Scientist: The target is dynein light chain from Cimicoidea, with this sequence: MEISLNAEAPPELPPYDTKFYQERTPVVKFTDMTDRMKKEVIALTHKALAKFLEESEVAAYIKAGLDRKYAAGSWQVIIGRNVGLSCCYEIGKFIYFYIGQHGFIIYRTGAI

The starting antibody Fv, numbered sequentially along each chain, is: VH: QVQLVQSGAEVKKPGSSVKVSCKASGGDFDYFEISWVRQAPGQGLEWMGSIIPILEEINYAQKFQGRVTITADESTSTAYMELSSLRSEDTAVYYCARRESPESDHWGQGTLVTVSS VL: DIQMTQSPSSVSASVGDRVTITCRASQGINNHLNWYQQKPGKAPKLLIYAASRLKSGVPSRFSGSGSGTDFTLTISSLQPEDFATYYCQQLLTGYTFGQGTKVEIK

Co-folded model of the target and the binder:
Amino acid sequence: MEISLNAEAPPELPPYDTKFYQERTPVVKFTDMTDRMKKEVIALTHKALAKFLEESEVAAYIKAGLDRKYAAGSWQVIIGRNVGLSCCYEIGKFIYFYIGQHGFIIYRTGAI
Amino acid sequence: QVQLVQSGAEVKKPGSSVKVSCKASGGDFDYFEISWVRQAPGQGLEWMGSIIPILEEINYAQKFQGRVTITADESTSTAYMELSSLRSEDTAVYYCARRESPESDHWGQGTLVTVSS
Amino acid sequence: DIQMTQSPSSVSASVGDRVTITCRASQGINNHLNWYQQKPGKAPKLLIYAASRLKSGVPSRFSGSGSGTDFTLTISSLQPEDFATYYCQQLLTGYTFGQGTKVEIK
Repeated sequence: MEISLNAEAPPELPPYDTKFYQERTPVVKFTDMTDRMKKEVIALTHKALAKFLEESEVAAYIKAGLDRKYAAGSWQVIIGRNVGLSCCYEIGKFIYFYIGQHGFIIYRTGAI
Repeated sequence: QVQLVQSGAEVKKPGSSVKVSCKASGGDFDYFEISWVRQAPGQGLEWMGSIIPILEEINYAQKFQGRVTITADESTSTAYMELSSLRSEDTAVYYCARRESPESDHWGQGTLVTVSS
Repeated sequence: DIQMTQSPSSVSASVGDRVTITCRASQGINNHLNWYQQKPGKAPKLLIYAASRLKSGVPSRFSGSGSGTDFTLTISSLQPEDFATYYCQQLLTGYTFGQGTKVEIK
């Protein structure tokens, strides 16, 4: 499955801040995941945000958790605001959401 | 923002069990890790275990493995810690705690459990 | 479980003194270490996170240092309100605490 999107931060978000004090309510912009998988991805993301300060470490933690839990293919994790993206992904394995000021684009590729 | 409200103090006999509750306010309960920490009178803090409800991820400290059961009820936004086969040395204040970022954590008010005959 | 060894177990010091508390992990924990202050009858209060980062609102006389296995909390000039017990906690796997250091004002 292919997707192209121009991911813009919701207009009501506070100015971007390097502190990781987080609004806990996710804002899902797009997903084709099941409700269960969506909830699990969001929970893993909260755990990563509770553990790490650096976005690259947050992303790596989420990817490792998803790769372990869903052993087929490879997960990709992108964190940022105002992201332009074009990619291929496995049907049912794409989510784009915000938690506070952090935007997350998470999808799986390469499943056989 | 998040408030963790725990159940009231309990007095228990040796050999019985206690189940302490921790109700989270402010939504999204099942996404966050809740830890249980106890402190006996005049003693240090001991981490007992934790749960992430939606992941069904439960971890226990080795010391408490086999005696502690940690559960959660998403419908009531409440975590529970049950400690079995109580002894007098289990007399302690029991806390629940939730961390949302490396800088931000929230602690319940504590629940005194007294084990005496 | 990762063991946290904290020293000293207590210290008696005067207002204005520099106080140093150390914590050693049984294995490398990178910077996944918190320092807490606890006063009698209260839940612990976070002071330092990620080994060296000062929590917002905590006085600058508190500082943390170290990485890997050896960590230090320093109070540069002890104040009367700093009478408390201090704990380190590792957050790499499990969330084990050190045994605590009681700071008493002489």

Colleague: Every structure and binding outcome here is a computed prediction rather than a measurement.

Scientist: The first design makes the substitution light L92→Y in CDR-L3, where the leucine's backbone hydrogen-bonds to target K51. What happens?

Colleague: The complex is predicted to be about as stable as before, so the starting design remains the baseline. Tyrosine makes the same hydrogen bond, probably because a backbone contact depends little on the side chain.

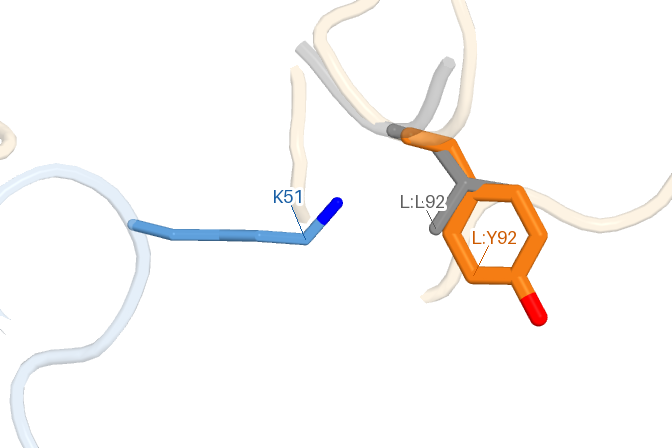
Light L92→Y is shown by target K51, with the old side chain gray, the new one orange and target residues blue. Each close-up shows one of several predicted models, with close polar atoms joined by dashes; a bond that most other predictions lack is treated as absent in the text.

Scientist: What about light S56→D? This CDR-L2 serine has no lasting contact with the target.

Colleague: Predicted stability is essentially unchanged. Aspartate finds no partner either, which may explain the tolerance. Elsewhere, heavy Y31 trades target K39 for P26, heavy I54 leaves target A43, and heavy E56 loses its salt bridge to target R36.

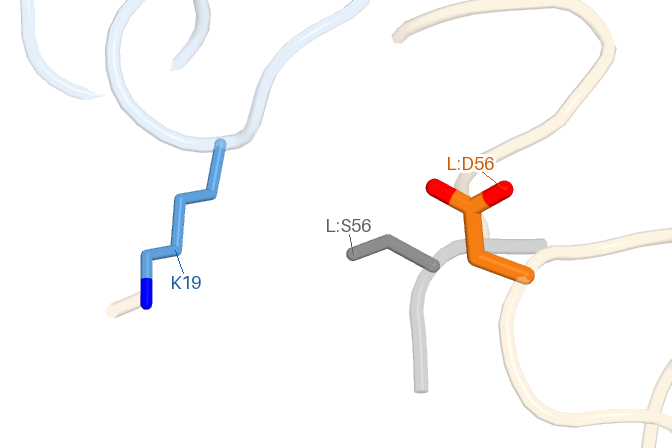
Light S56→D is shown with target K19.

Scientist: Heavy S101, in CDR-H3, only grazes target Y21, L49 and A50. How does S101→M fare?

Colleague: It is predicted neither to stabilize nor to destabilize the complex. Methionine rests against target Y21, while heavy P102 loses contact with target F52, so the gain and loss may cancel.

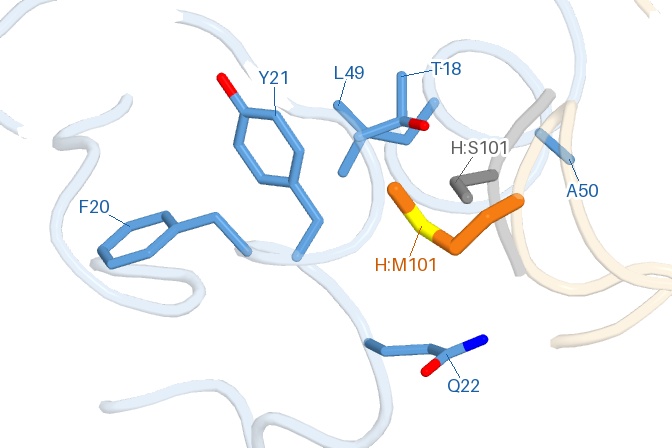
Heavy S101→M appears among target T18, F20, Y21, Q22, L49 and A50.

Scientist: And light L91→F, where the CDR-L3 leucine just brushes target K51?

Colleague: The prediction is level with the baseline. The ring lies against target K51, but light H32 stops doing so. One contact with the lysine seems simply to replace another.

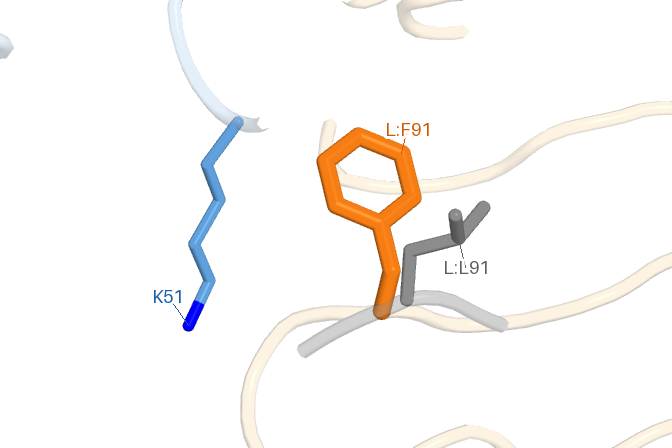
Light L91→F is drawn beside target K51.

Scientist: Suppose heavy S101→V comes with light L92→E. The serine skims target Y21, L49 and A50, and the leucine has its backbone bond to target K51.

Colleague: Together they leave predicted stability about where it is. Valine contacts target T18 and Y21. Glutamate keeps the backbone bond and adds a salt bridge to target K51, which heavy P102 now touches too. These extra contacts bring no evident benefit, perhaps partly because pairing charges means stripping water from them.

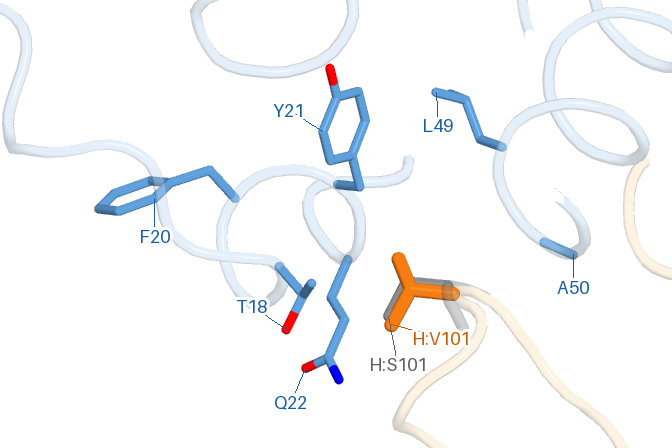
Heavy S101→V is shown with target T18, F20, Y21, Q22, L49 and A50.

Scientist: Heavy R98 in CDR-H3 sits near another positive charge, target R24. What does R98→E do?

Colleague: No appreciable change in stability is predicted. Glutamate forms a salt bridge with target R24, but the antibody shifts. Light L91 gains a backbone hydrogen bond to target K51, while light R53 approaches the like charge of target K19. Heavy Y31, F32 and I54 lose target K39, H46 and A43, respectively. Those costs plausibly offset the better charge match.

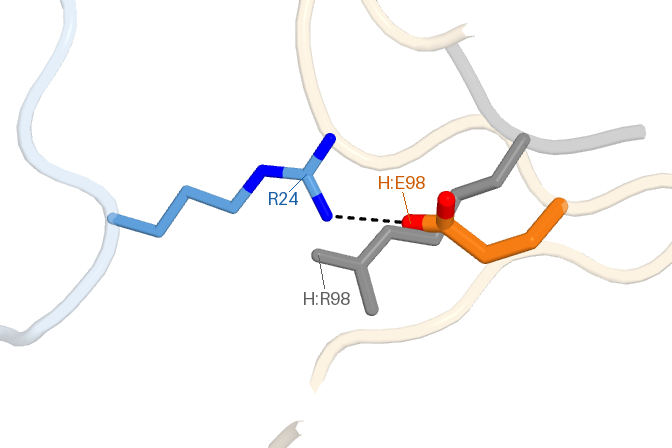
Heavy R98→E appears with target R24.

Scientist: The next design combines heavy P102→R and light R53→Y. The CDR-H3 proline nestles against target A50, F52 and L53, and the CDR-L2 arginine also touches target L53.

Colleague: This complex is expected to be about as stable as the baseline. Both new residues keep those contacts, which may be why the pair is tolerated. Heavy R102 adds a backbone-to-backbone hydrogen bond with target L49 and a bond to the backbone of target F52. Light A50 meets target L53, and heavy I54 exchanges packing against target A43 for R36 and E40.

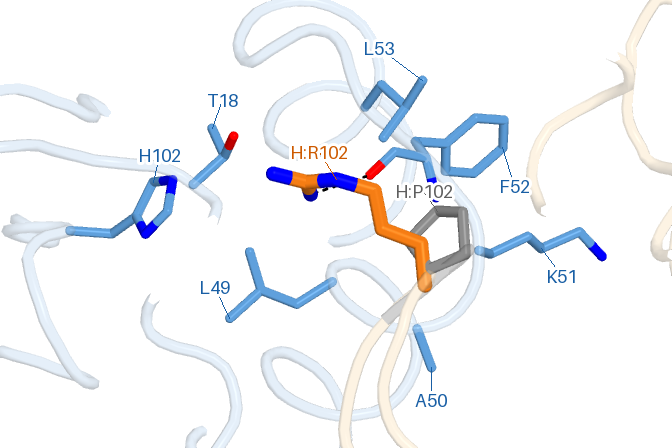
Heavy P102→R is drawn among target T18, L49, A50, K51, F52, L53 and H102.

Scientist: Heavy D28 in CDR-H1 hydrogen-bonds to target T25. Does D28→N matter?

Colleague: It has little effect on predicted stability. Asparagine keeps the bond, suggesting that the negative charge is unnecessary. The backbone of light L91 also bonds to target K51.

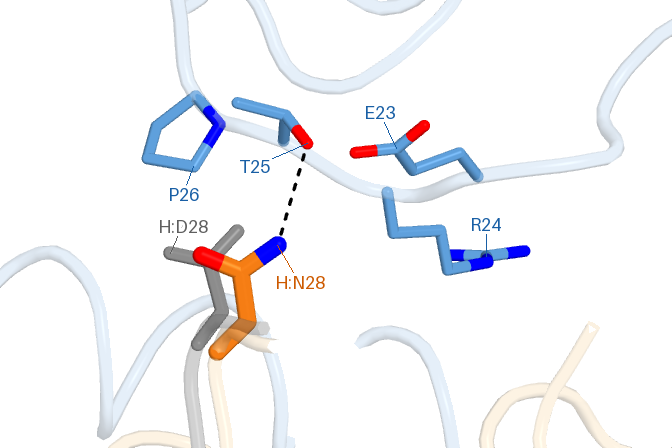
Heavy D28→N is shown with target E23, R24, T25 and P26.

Scientist: What about heavy P102→D alone, replacing the proline that lies against target A50, F52 and L53?

Colleague: That is predicted to destabilize the complex severely. The antibody cannot be placed reliably, so there are no new contacts to interpret. A likely cause is that aspartate holds its charge close to a hydrophobic patch. Arginine, tolerated here alongside light R53→Y, has a long nonpolar stem that can cover the patch while keeping its charge farther out.

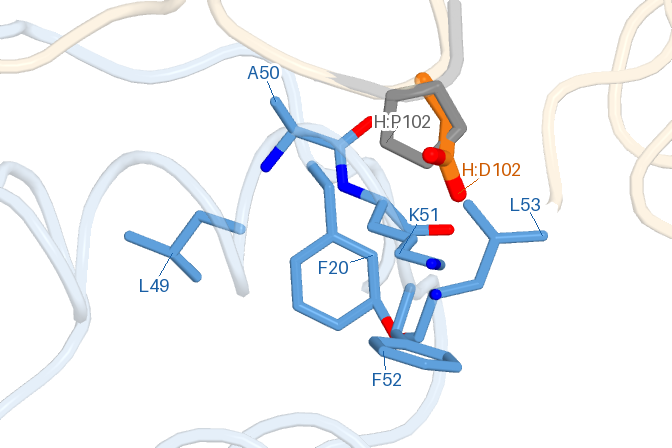
Heavy P102→D is overlaid on the baseline pose, with target F20, L49, A50, K51, F52 and L53.

Scientist: Back at heavy D28, with its hydrogen bond to target T25, how does D28→H compare?

Colleague: The predicted effect is neutral. Histidine preserves the bond and leans against target R24 and T25, and light L91 again bonds through its backbone to target K51. The position seems to accept several polar side chains, with little reward for added packing.

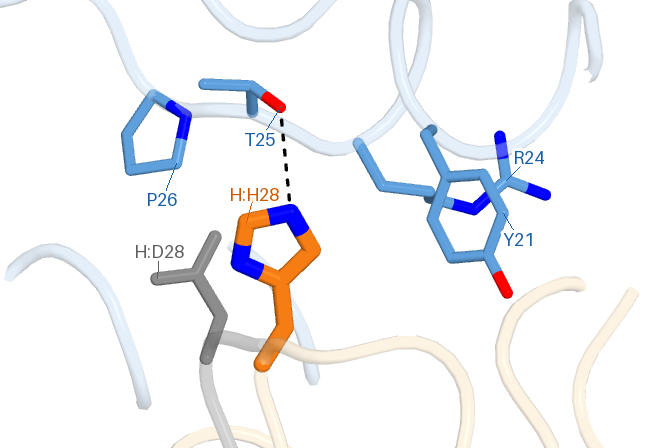
Heavy D28→H appears beside target Y21, R24, T25 and P26.

Scientist: Heavy L55 in CDR-H2 rests against E40 and A43 on a target helix. What follows from L55→R?

Colleague: The substitution is predicted to destabilize the complex. Arginine keeps both contacts and reaches target L44. Heavy E33 gains a salt bridge to target K47 and light L91 a backbone bond to target K51, while heavy I54 loses target A43. The contacts alone don't explain the result, though a charge may be costly where leucine offers a nonpolar surface.

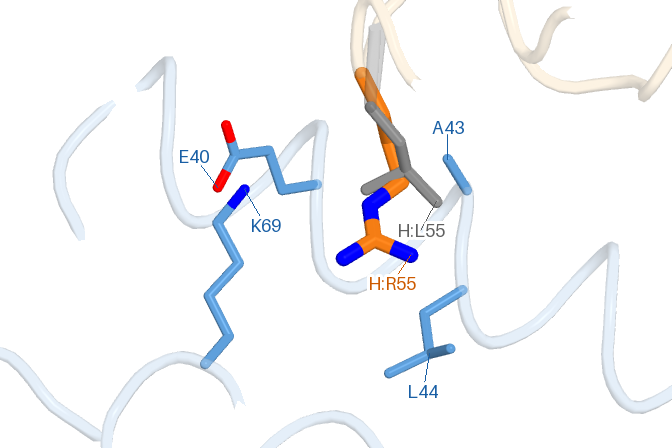
Heavy L55→R is shown with target E40, A43, L44 and K69.

Scientist: Its neighbor, heavy E56, forms a salt bridge with target R36. What about E56→R?

Colleague: This one is predicted to stabilize the complex, and it becomes the baseline. The new arginine sits near target R36, like charge beside like charge, so that pairing doesn't explain the gain. Heavy I54 does pick up target E40, and the loop may settle better against the helix.

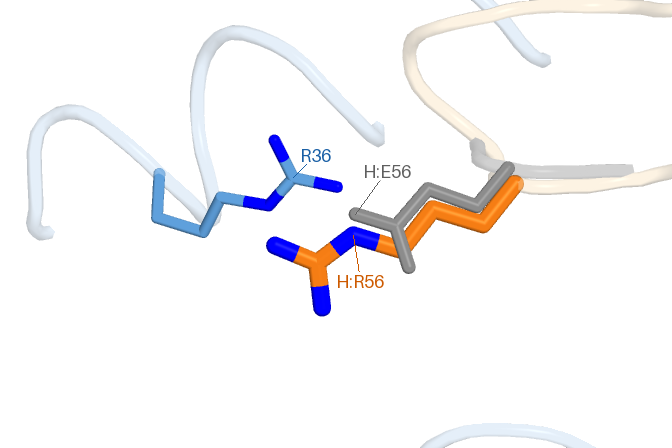
Heavy E56→R is drawn next to target R36.

Scientist: With heavy R56 carried forward, what does heavy S104→R do? This CDR-H3 serine makes no consistent contact with the target.

Colleague: Further stabilization is predicted, so the baseline now carries both arginines. Heavy R104 reaches target Q22, and heavy E100 gains a salt bridge to target R24. The longer side chain probably spans a gap that serine cannot.

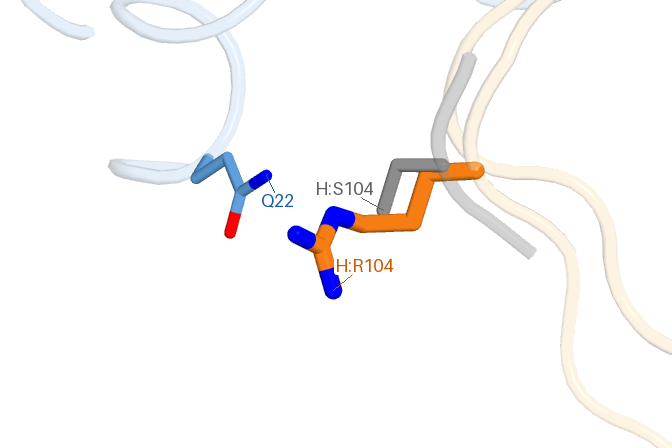
Heavy S104→R appears with target Q22.

Scientist: On that baseline, consider heavy S101→W, at the serine that lightly touches target Y21, L49 and A50.

Colleague: Tryptophan is predicted to destabilize the complex, so serine stays. The ring presses against target Y21, R24 and L49, while heavy I54 loses target A43. Methionine and valine are tolerated in the earlier designs, so this large, rigid ring may crowd the site, although the baseline differs too.

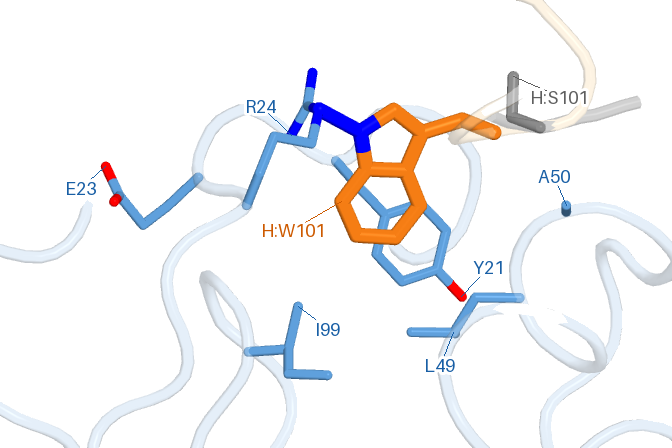
Heavy S101→W is shown among target Y21, E23, R24, L49, A50 and I99.

Scientist: What if heavy I54→M and L55→N come together? The isoleucine contacts target K39, E40 and A43, and its backbone bonds to target R36. The leucine covers target E40 and A43.

Colleague: The prediction is a strongly destabilized complex, and the baseline stands. Methionine touches target K39 and I42 but lacks the backbone bond. Asparagine keeps the leucine's contacts and hydrogen-bonds to target E40. Heavy Y31 moves from target K39 and A43 to T25 and P26, and heavy R56 is no longer near target R36. The branched, nonpolar pair probably fits the helix better, but neither substitution can be blamed alone.

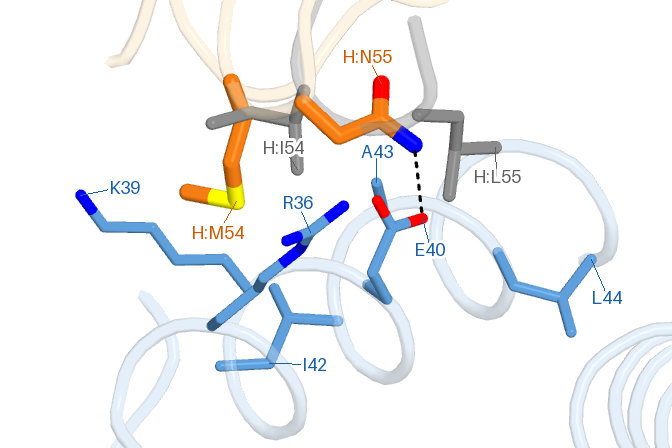
Heavy I54→M and L55→N are drawn with target R36, K39, E40, I42, A43 and L44.

Scientist: And heavy D30→G with light L91→I? The CDR-H1 aspartate has no persistent target contact, and the leucine only brushes target K51.

Colleague: The pair is predicted to stabilize the complex, and both join the baseline. Glycine has no steady partner either, while the isoleucine's backbone hydrogen-bonds to target K51. Heavy R99 now meets target A50, and heavy R104 forms a salt bridge with target E23. Glycine's flexibility or isoleucine's shape may help the loops settle, but their contributions cannot be separated.

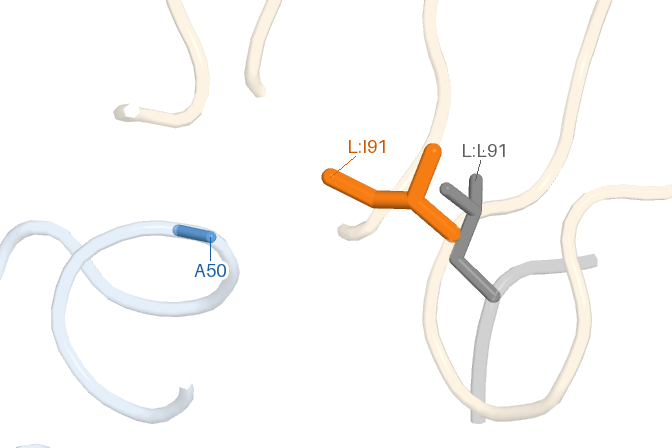
Light L91→I is shown with target A50.

Scientist: Which design is best overall?

Colleague: The one carrying heavy D30→G, E56→R and S104→R with light L91→I. Together these are predicted to stabilize the complex greatly relative to the start, and the interface is modelled with confidence. Its sequence is: VH: QVQLVQSGAEVKKPGSSVKVSCKASGGDFGYFEISWVRQAPGQGLEWMGSIIPILREINYAQKFQGRVTITADESTSTAYMELSSLRSEDTAVYYCARRESPERDHWGQGTLVTVSS VL: DIQMTQSPSSVSASVGDRVTITCRASQGINNHLNWYQQKPGKAPKLLIYAASRLKSGVPSRFSGSGSGTDFTLTISSLQPEDFATYYCQQILTGYTFGQGTKVEIK

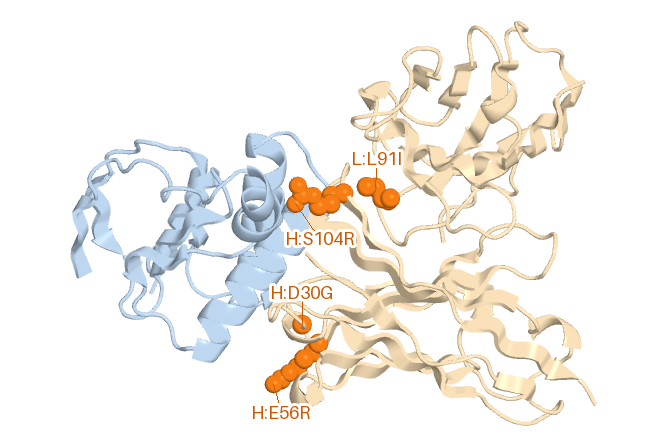
The whole final complex is shown with the target pale blue, the binder pale orange and the side chains that differ from the start as orange spheres.

Scientist: So what does this target want from a binder?

Colleague: The predictions favor largely nonpolar coverage of two areas. Along the target helix from K39 to K47, that comes from aromatic heavy Y31 and F32 and branched heavy I52, I54 and L55, with heavy E57 pairing with target K47. Across target A50 to L53, it comes from heavy P102, helped by light H32, Y49 and R53, while the backbones of light I91 and L92 bond to target K51.

Around those areas, they favor arginine at heavy 56, for unclear reasons, and at heavy 104, which pairs with target E23 while heavy E100 pairs with target R24. Heavy G30 and light I91 are favored as a pair. The predictions argue against aspartate at heavy 102, tryptophan at heavy 101, arginine at heavy 55, and methionine with asparagine at heavy 54 and 55. Keeping the nonpolar fit appears to matter more than collecting extra contacts or salt bridges.